Antibody Fv variants against human RPB4

Target, human DNA-directed RNA polymerase II subunit RPB4: MAAGGSDPRAGDVEEDASQLIFPKEFETAETLLNSEVHMLLEHRKQQNESAEDEQELSEVFMKTLNYTARFSRFKNRETIASVRSLLLQKKLHKFELACLANLCPETAEESKALIPSLEGRFEDEELQQILDDIQTKRSFQY

Starting Fv, with the heavy chain (HC) and light chain (LC) each numbered sequentially: VH: QVQLQESGPGLVKPSQTLSLTCSFSGFSLTNLFNEVGWIRQPSGKGLEWLAHIESDDDKYYNPSLKSRLTISKDTSKNQVSLKITSVTAADTAVYFCAHLGFITTPFDYWGQGTLVTVSS VL: DIQMTQSTSSLSASVGDRVTITCRASQSVGVLLNWYQQKPGKAVKLLIYYAAVLQSGVPSRFSGSGSGTDYTLTISSLQQEDFATYFCQQSYSLPFTFGQGTKLEIK

Structure prediction before any mutation:
Amino acid sequence: MAAGGSDPRAGDVEEDASQLIFPKEFETAETLLNSEVHMLLEHRKQQNESAEDEQELSEVFMKTLNYTARFSRFKNRETIASVRSLLLQKKLHKFELACLANLCPETAEESKALIPSLEGRFEDEELQQILDDIQTKRSFQY
Amino acid sequence: QVQLQESGPGLVKPSQTLSLTCSFSGFSLTNLFNEVGWIRQPSGKGLEWLAHIESDDDKYYNPSLKSRLTISKDTSKNQVSLKITSVTAADTAVYFCAHLGFITTPFDYWGQGTLVTVSS
Amino acid sequence: DIQMTQSTSSLSASVGDRVTITCRASQSVGVLLNWYQQKPGKAVKLLIYYAAVLQSGVPSRFSGSGSGTDYTLTISSLQQEDFATYFCQQSYSLPFTFGQGTKLEIK
């Protein structure tokens, strides 16, 4: 933990996710959903298994694959695309989009508690409709 | 910022191999979020996807032409190549290369295309 | 293979008109449907992806809608620069397939 007045990386003071203030590197970074990470890792695993000289996958790789499998909110790429289509049409920052899709809060109150930057930017009714629409898309993936 | 440019022979004789190169800038195939594909358009006809290659060297081919297609990349040169063997007049078309990104992305950036005529 | 059908191959319209171009998939492709604009001598331009999301830099007069098998591209007030050929394309499954195109011409 880097703390104290002598830290040359005082940029932590300028980072504030609740105000959507991120390092410049974040502006060009991809913000992936747990479901998307899982799909990528599964593809890499299958590619490795198909190779003639199959390599042992690291423990970190396997733990990440299992974690994303457990916390994946969407079972297939069609549902992922549908949720992204919905959320990309809203005035959401990419951080907020990823958080909403990963956490899938049930109520507007819960979403604002988890994602403080939403406060004051959406009417509660509008935010609730977005959350309900995400749940509808989740229910159709069965 | 993202730019792609096709280059090819212009004229190819029947039964020969057509070789195309896509040179691009503004992205790199060292990044798994970048893929490059080839699409062609015969005169007065629609668009036909031919192949694409992922940054991890996975390759996908249109089944209707798979036996004649070879796609490859040179990551250090920012180039992707396509070869089509045993060409016929049916292969006369404008050939485009295009960028695709992650998982379900569209062809979001295209080259201007290069005309290839197969003349007997 | 999923066939994409644009029932209208050519459409005449005037500047200022509202124009709707349709696309039908032979099976459901969900939101994995894209729209492209092609003008002679220019690179093909992505307009709409995920059925309804506007690509960056594309004018807001363009919009897309639909899910499942039936999709539309709408231009709310046609401009001179919008005369072009429009293609739909599914990215649901390989092989990726395009509609045959709808050419939008000056009336």
């Amino acid at each position: 933990m880097a703390a104290g007045g002598s830290d040359p990386r005082a940029g932590d003071v300028e980072e504030d996710a609740s105000q959507l203030i991120f390092p410049k590197e974040f502006e060009t970074a991809e913000t992936l959903l747990n479901s998307e990470v899982h799909m990528l890792l599964e593809h890499r695993k299958q590619q490795n298994e198909s190779a003639e000289d199959e390599q042992e996958l690291s423990e970190v790789f396997m733990k990440t694959l299992n974690y994303t499998a457990r916390f994946s909110r969407f079972k297939n790429r069609e549902t992922i695309a549908s949720v992204r289509s919905l959320l990309l049409q809203k005035k959401l920052h990419k951080f907020e989009l990823a958080c909403l899709a990963n956490l899938c809060p049930e109520t507007a109150e819960e979403s604002k508690a988890l994602i403080p930057s939403l406060e004051g930017r959406f009417e509660d009714e509008e935010l609730q409709q977005i959350l309900d629409d995400i749940q509808t898309k989740r229910s159709f993936q069965y | 910022q993202v730019q792609l440019q096709e280059s090819g022979p212009g004229l190819v004789k029947p039964s020969q191999t057509l070789s195309l190169t896509c040179s691009f800038s503004g992205f790199s195939l060292t990044n798994l979020f970048n893929e490059v594909g080839w699409i062609r358009q015969p005169s007065g006809k629609g668009l036909e996807w031919l192949a694409h290659i992922e940054s991890d060297d996975d390759k996908y081919y249109n089944p209707s032409l798979k036996s004649r297609l070879t796609i490859s990349k040179d990551t250090s040169k920012n180039q992707v190549s396509l070869k089509i063997t045993s060409v016929t007049a049916a292969d006369t078309a404008v050939y485009f290369c295009a960028h695709l990104g992650f998982i379900t992305t569209p062809f979001d950036y295209w080259g201007q295309g290069t005309l290839v005529t197969v003349s007997s | 293979d999923i066939q994409m059908t644009q029932s209208t191959s050519s459409l005449s319209a005037s500047v200022g008109d509202r124009v709707t171009i349709t696309c039908r998939a032979s099976q459901s492709v969900g939101v994995l449907l894209n729209w492209y604009q092609q003008k002679p001598g220019k690179a093909v331009k992505l307009l709409i992806y995920y059925a309804a999301v506007l690509q960056s830099g594309v004018p807001s007069r363009f919009s897309g809608s639909g899910s499942g098998t039936d999709y539309t591209l709408t231009i709310s007030s046609l401009q001179q620069e919008d005369f072009a050929t429009y293609f739909c394309q599914q990215s649901y499954s390989l092989p990726f397939t395009f509609g045959q195109g709808t050419k939008l011409e000056i009336k």

All structures and changes in binding were predicted computationally, and none was confirmed by measurement.

1. After HC E54H + LC S91Q, the binder was predicted to match the starting design in affinity, and the start remained the parent. HC H54 lost the glutamate's hydrogen bond to target H43, while LC Q91 kept the backbone hydrogen bond to target R77. New HC contacts with target L40, R44 and Q47 may have offset the loss.

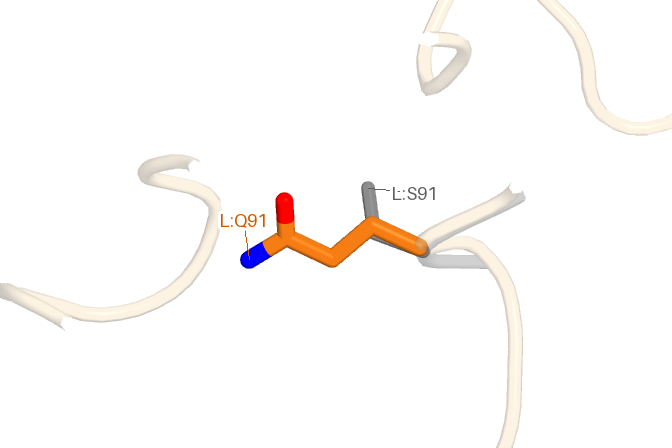
LC S91Q is shown with the old side chain gray and the new one orange; target residues, blue in close-ups, are too distant to appear here. Dashes in these pictures mark polar contacts in a single prediction; the text follows the consensus of the predictions, so the two can differ.

2. HC F33L + HC D58V + LC V31I was predicted to weaken binding greatly and was dropped. In the parent, HC F33 lay against target E30 and L32, HC D58 hydrogen-bonded to target H43 and Q47, and LC V31 rested on target A81, S82 and S85. The variant could not be placed reliably, so its contacts offered no explanation.

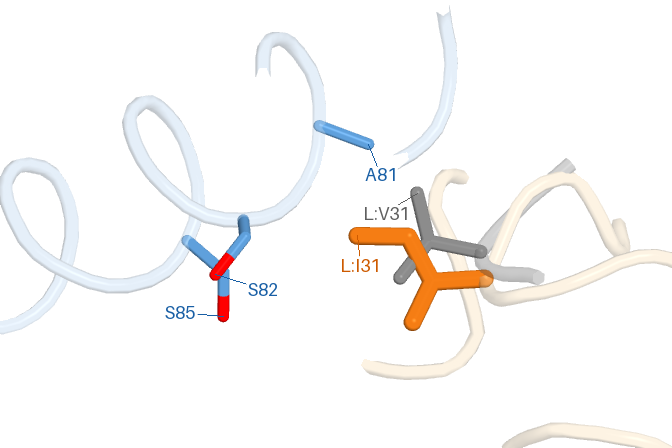
LC V31I is shown with target A81, S82 and S85, the parent overlaid on the variant.

3. Against the parent, HC E54L + LC V31Y lost on predicted binding and was not kept. Leucine could not make the glutamate's hydrogen bond to target H43, and HC D58 lost its bond to that histidine too. LC Y31 still touched target A81 and S82, but both it and LC V53 lost contact with target S85. Since variant 1 had tolerated losing the HC E54 bond, a poor fit of the bulky tyrosine against the helix was a plausible cause, though not an isolated one.

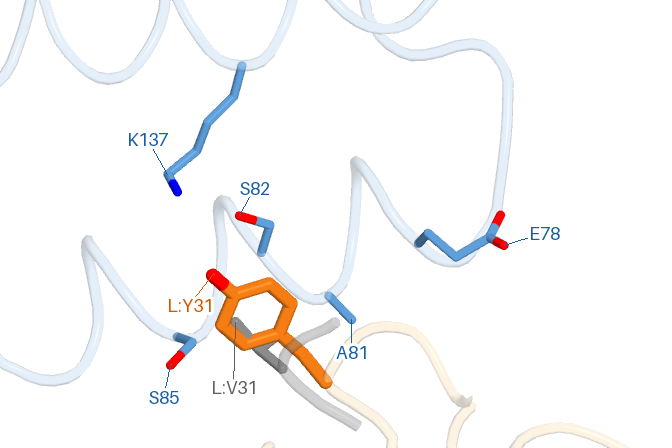
LC V31Y is shown with target E78, A81, S82, S85 and K137.

4. With LC V31F + LC Y49V, the binder showed a large computed loss in affinity, and the parent stood. LC V31 had sat against target A81, S82 and S85, whereas the framework residue LC Y49 only grazed target L88. No dependable structure emerged. Crowding by another large residue at LC 31 was possible, but the framework mutation could also have contributed.

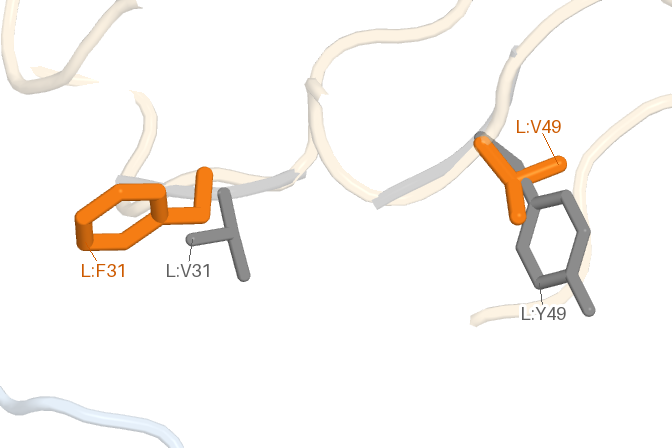
LC V31F + LC Y49V is shown with the parent overlaid and no target residue near enough to draw.

5. HC D56G + LC V53F + LC Y92W was predicted to weaken binding sharply and was set aside. Glycine removed the carboxylate that had paired with target R44, phenylalanine replaced a compact valine against target S85 and L88, and tryptophan replaced a tyrosine hydrogen-bonded to target R77 and E78. The modelled complex was too uncertain to show which change mattered.

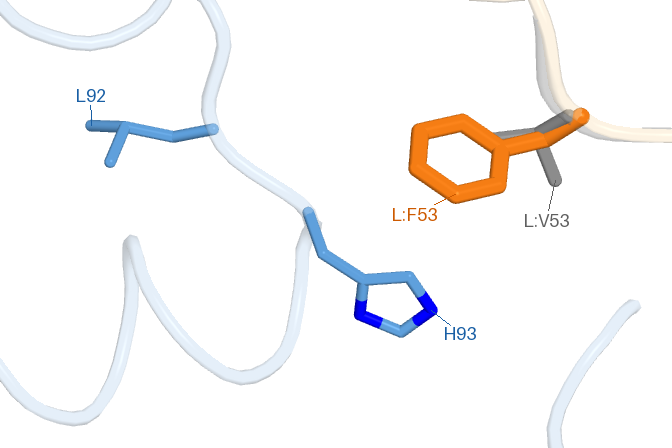
LC V53F is shown with target L92 and H93, the parent overlaid on the variant.

6. HC D58V + LC L32F won on predicted binding and became the new parent. LC L32 had reached only target A81, but phenylalanine also covered target R77 and E78, whose long side chains offer carbon surface to a flat ring. HC V58 traded hydrogen bonds to target H43 and Q47 for simple packing against that glutamine. The ring's broader contact seemed the likelier source of the gain, although the two mutations came together.

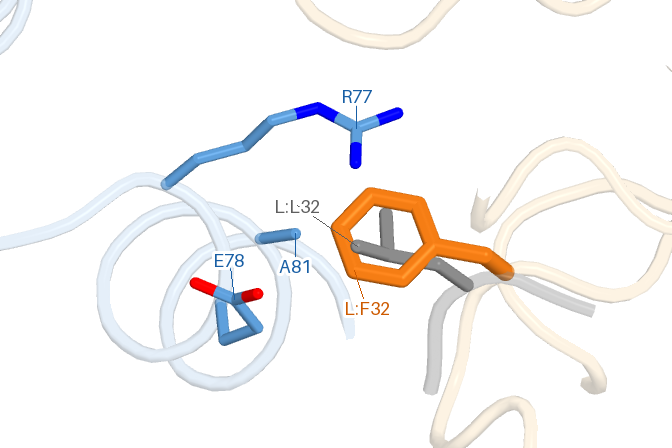
LC L32F is shown with target R77, E78 and A81.

7. After HC G101H, the binder gained predicted affinity over the parent, and the mutation was carried forward. Glycine in this CDR-H3 position had made no lasting contact, whereas histidine hydrogen-bonded to E30 in a target loop. HC E54 also settled against target H43, while LC Y50 slipped off target L88. Supplying a donor to the target carboxylate probably accounted for the improvement.

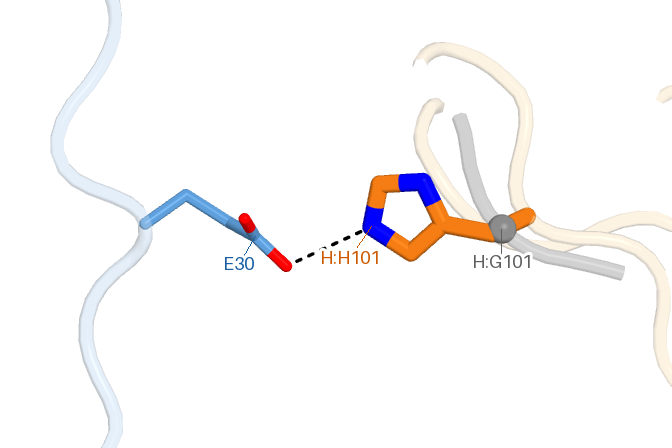
HC G101H is shown with target E30.

8. HC T105L + LC F96Y was predicted to weaken binding slightly and was not adopted. HC 105 only brushed target R77 with either side chain, and LC 96 had no consistent contact before or after. However, the backbone hydrogen bonds to target R77 moved from LC S91 and Y92 to HC F102 and I103. The small cost may therefore have come indirectly, from rearrangement around that arginine.

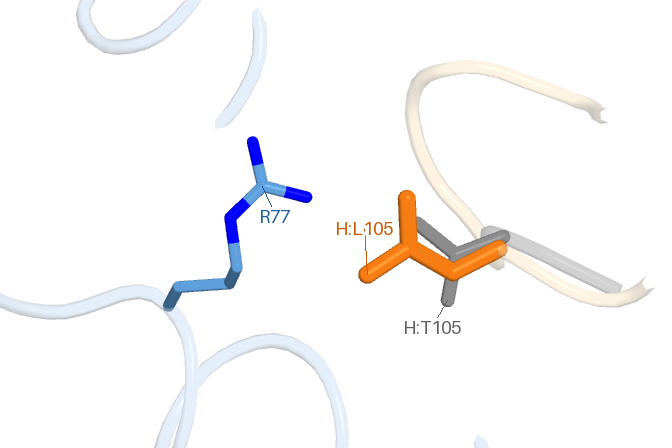
HC T105L is shown with target R77.

9. Against the parent, HC F33L + HC T104A + LC A52S came out ahead on computed binding, and all three mutations were kept. The hydroxyl of LC S52 turned a marginal contact with target Q89 into a hydrogen bond. HC L33 held on to target E30 and L32 but gave up target L40, and HC 104 made no stable contact in either form. HC H101 added packing against target E30, and LC Y50 regained target L88. Either the new bond or a better-seated CDR-H1 could have helped.

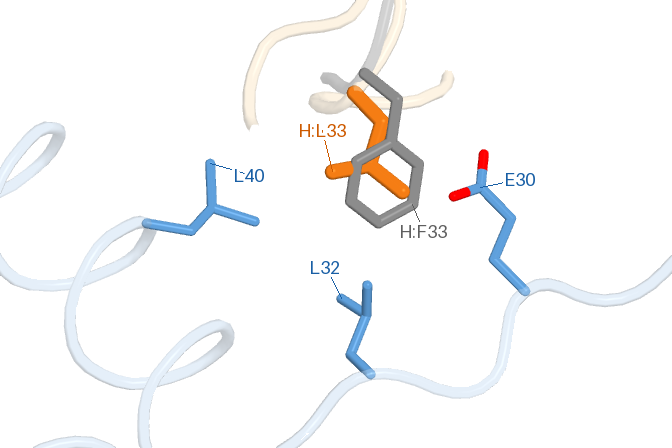
HC F33L is shown with target E30, L32 and L40.

10. After the reversion HC A104T, predicted affinity stayed about level, and the parent kept its alanine. Neither residue engaged the target steadily, and some packing lost elsewhere, at target E30, R44 and L88, had little apparent cost. This suggested that the gain in variant 9 came mainly from one or both of its other mutations.

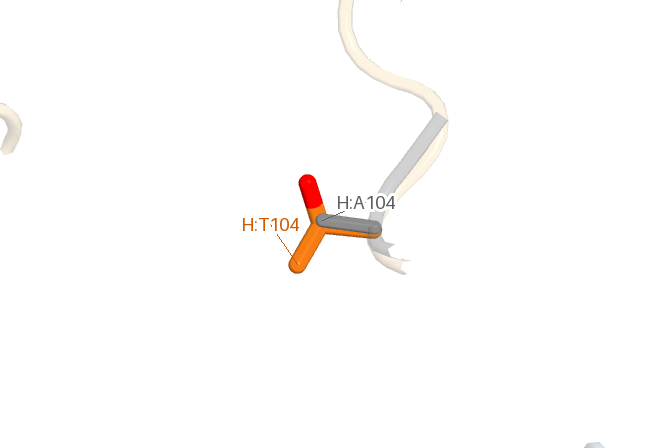
HC A104T is shown with no target residue near enough to draw.

11. LC Y50I was predicted to weaken binding greatly, so tyrosine stayed. Its ring had stretched along a target helix, over A81, R84, S85 and L88. Isoleucine kept the middle of that patch and the backbone hydrogen bond to target S85, but reached neither end. Across the interface, HC L32 lost target L40 and HC L33 lost target L32, suggesting that the tyrosine helped seat the whole Fv.

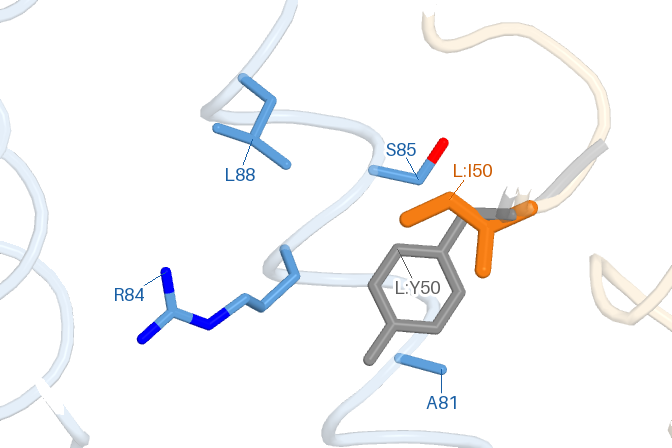
LC Y50I is shown with target A81, R84, S85 and L88.

12. HC L32Y roughly tied with the parent on predicted binding and was not taken forward. Like leucine, tyrosine lay against target L40 and R44, and a side-chain hydrogen bond to that arginine replaced the backbone one. The larger residue appeared to do the same job without engaging anything new.

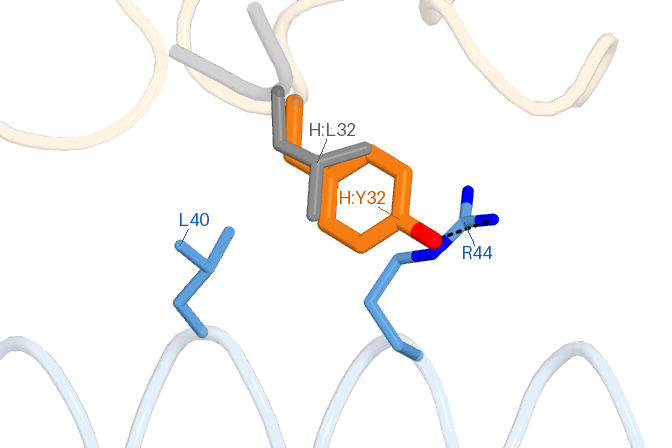
HC L32Y is shown with target L40 and R44.

13. With HC V58N + LC F32L, the binder lost computed affinity, and the parent was retained. HC N58 still lay against target Q47, but LC L32 fell back to touching only target A81. LC S91 and Y92 also lost their backbone hydrogen bonds to target R77, which bonded to HC F102 instead. Together with variant 6, this pointed to the LC F32 ring as a support for that arginine, though HC 58 changed both times.

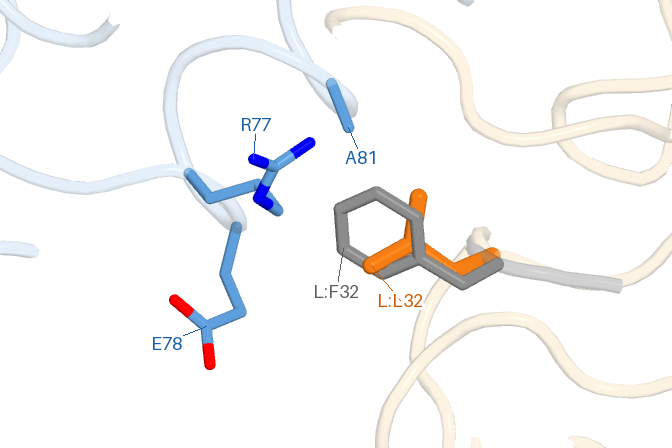
LC F32L is shown with target R77, E78 and A81.

14. HC D56E was predicted to leave binding essentially unchanged, and aspartate was kept. Aspartate had formed a salt bridge with target R44, while the longer glutamate made only glancing contact. That bridge apparently contributed little, perhaps because HC E54 also paired with the same arginine in the parent.

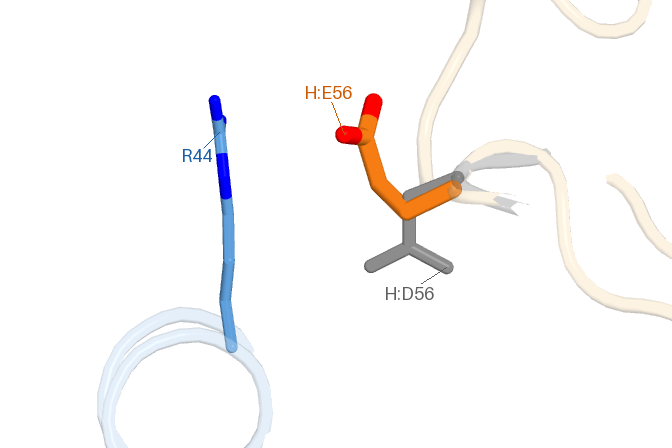
HC D56E is shown with target R44.

15. Against the parent, HC L32M + LC Y49M was about even on modelled binding and was not kept. The flexible HC M32 reproduced leucine's contacts with target L40 and R44, and LC M49 skimmed target L88 as tyrosine had. HC S55 gained a hydrogen bond to target R44, while LC Y50 lost its backbone bond to target S85. Preserved packing probably explained the tie.

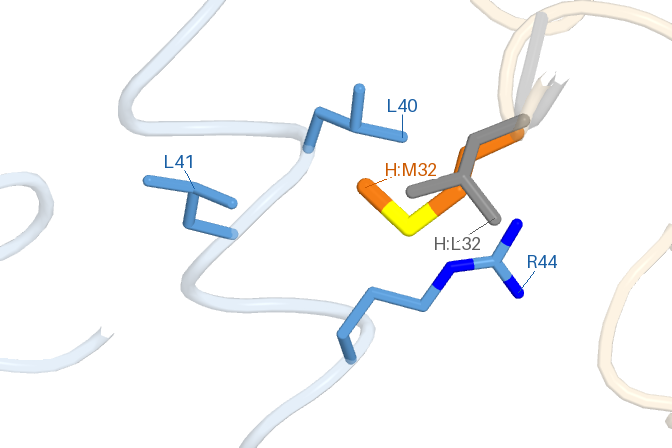
HC L32M is shown with target L40, L41 and R44.

16. After HC H101E + LC S91Y, predicted affinity fell far below the parent's, and the variant was discarded. The Fv sat differently on the target: HC E101 lost the bond to target E30 and only grazed target T28, while LC Y91 made its backbone hydrogen bond to target R44 instead of R77. Repulsion between the two glutamates, crowding by the tyrosine, or both could have displaced it.

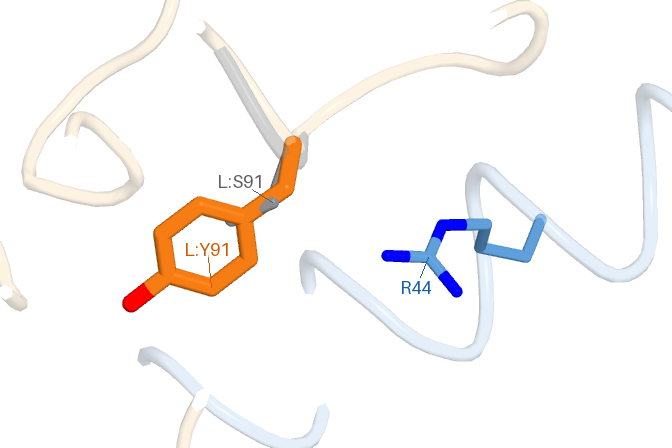
LC S91Y is shown with target R44, the parent overlaid on the variant.

17. HC V58E was predicted to make little difference to binding, so valine remained. Glutamate rested against target Q47 just as valine had, with no new salt bridge. The position seemed to accept charged and nonpolar residues alike, which strengthened the case for LC F32 in variants 6 and 13.

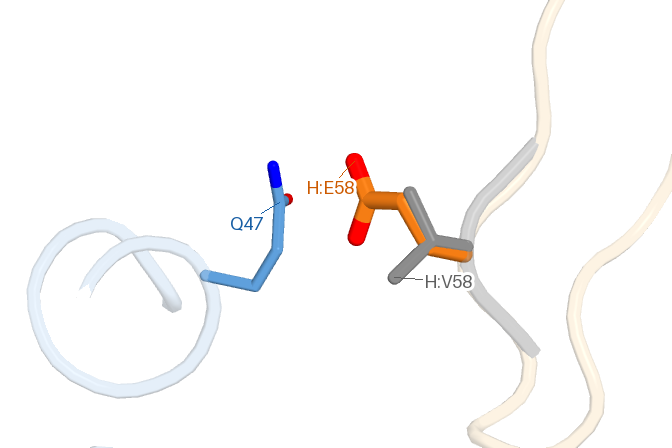
HC V58E is shown with target Q47.

18. HC I103K lost to the parent on predicted binding and was rejected. Isoleucine had fitted against target E36 and M39, whereas lysine left that patch and lay beside the positively charged target R84. HC F102 took over the vacated contacts but lost target H43, and packing at target L40 and R44 was also reduced. Charge repulsion and disturbed nonpolar packing were both plausible costs.

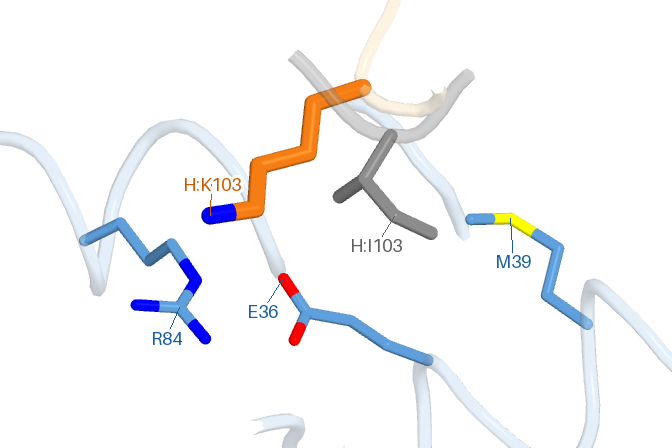
HC I103K is shown with target E36, M39 and R84.

The best design was variant 9, which ranked far above the start in predicted binding and had a confidently modelled interface. It carried HC F33L + HC D58V + HC G101H + HC T104A + LC L32F + LC A52S.

Final sequence: VH: QVQLQESGPGLVKPSQTLSLTCSFSGFSLTNLLNEVGWIRQPSGKGLEWLAHIESDDVKYYNPSLKSRLTISKDTSKNQVSLKITSVTAADTAVYFCAHLHFIATPFDYWGQGTLVTVSS VL: DIQMTQSTSSLSASVGDRVTITCRASQSVGVFLNWYQQKPGKAVKLLIYYASVLQSGVPSRFSGSGSGTDYTLTISSLQQEDFATYFCQQSYSLPFTFGQGTKLEIK

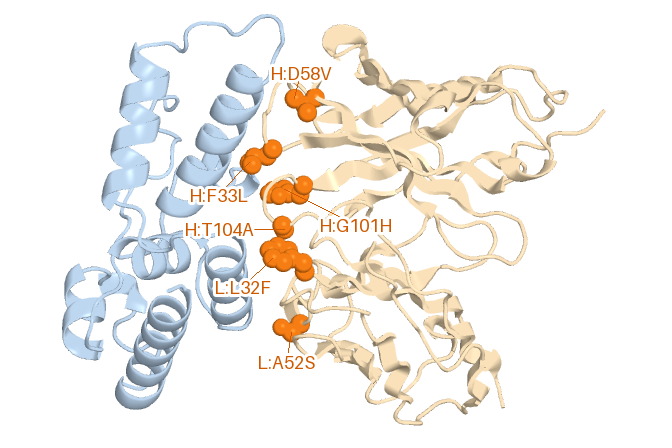
The final complex is shown with the target pale blue, the binder pale orange and the side chains that differ from the start as orange spheres.

Overall, the predictions favored broad aromatic side chains along the target helix from R77 to Q89. Tyrosine at LC 50 had the most direct support, followed by phenylalanine at LC 32, with LC S91 and Y92 holding target R77 through backbone hydrogen bonds. On the HC, they favored a hydrogen-bond donor such as histidine at 101, facing target E30, and a nonpolar residue such as isoleucine at 103, against target E36 and M39. Leucine at HC 33 and serine at LC 52 were favored only as part of a combination. HC 32, 56, 58 and 104 each tolerated a single substitution.

The predictions argued against replacing the LC 50 ring with a shorter aliphatic residue, or placing a positive charge at HC 103 near target R84. Less certainly, because the mutations came in groups, they also disfavored residues larger than valine at LC 31, an acid at HC 101, a bulky ring at LC 91, and changes that drew target R77 away from CDR-L3.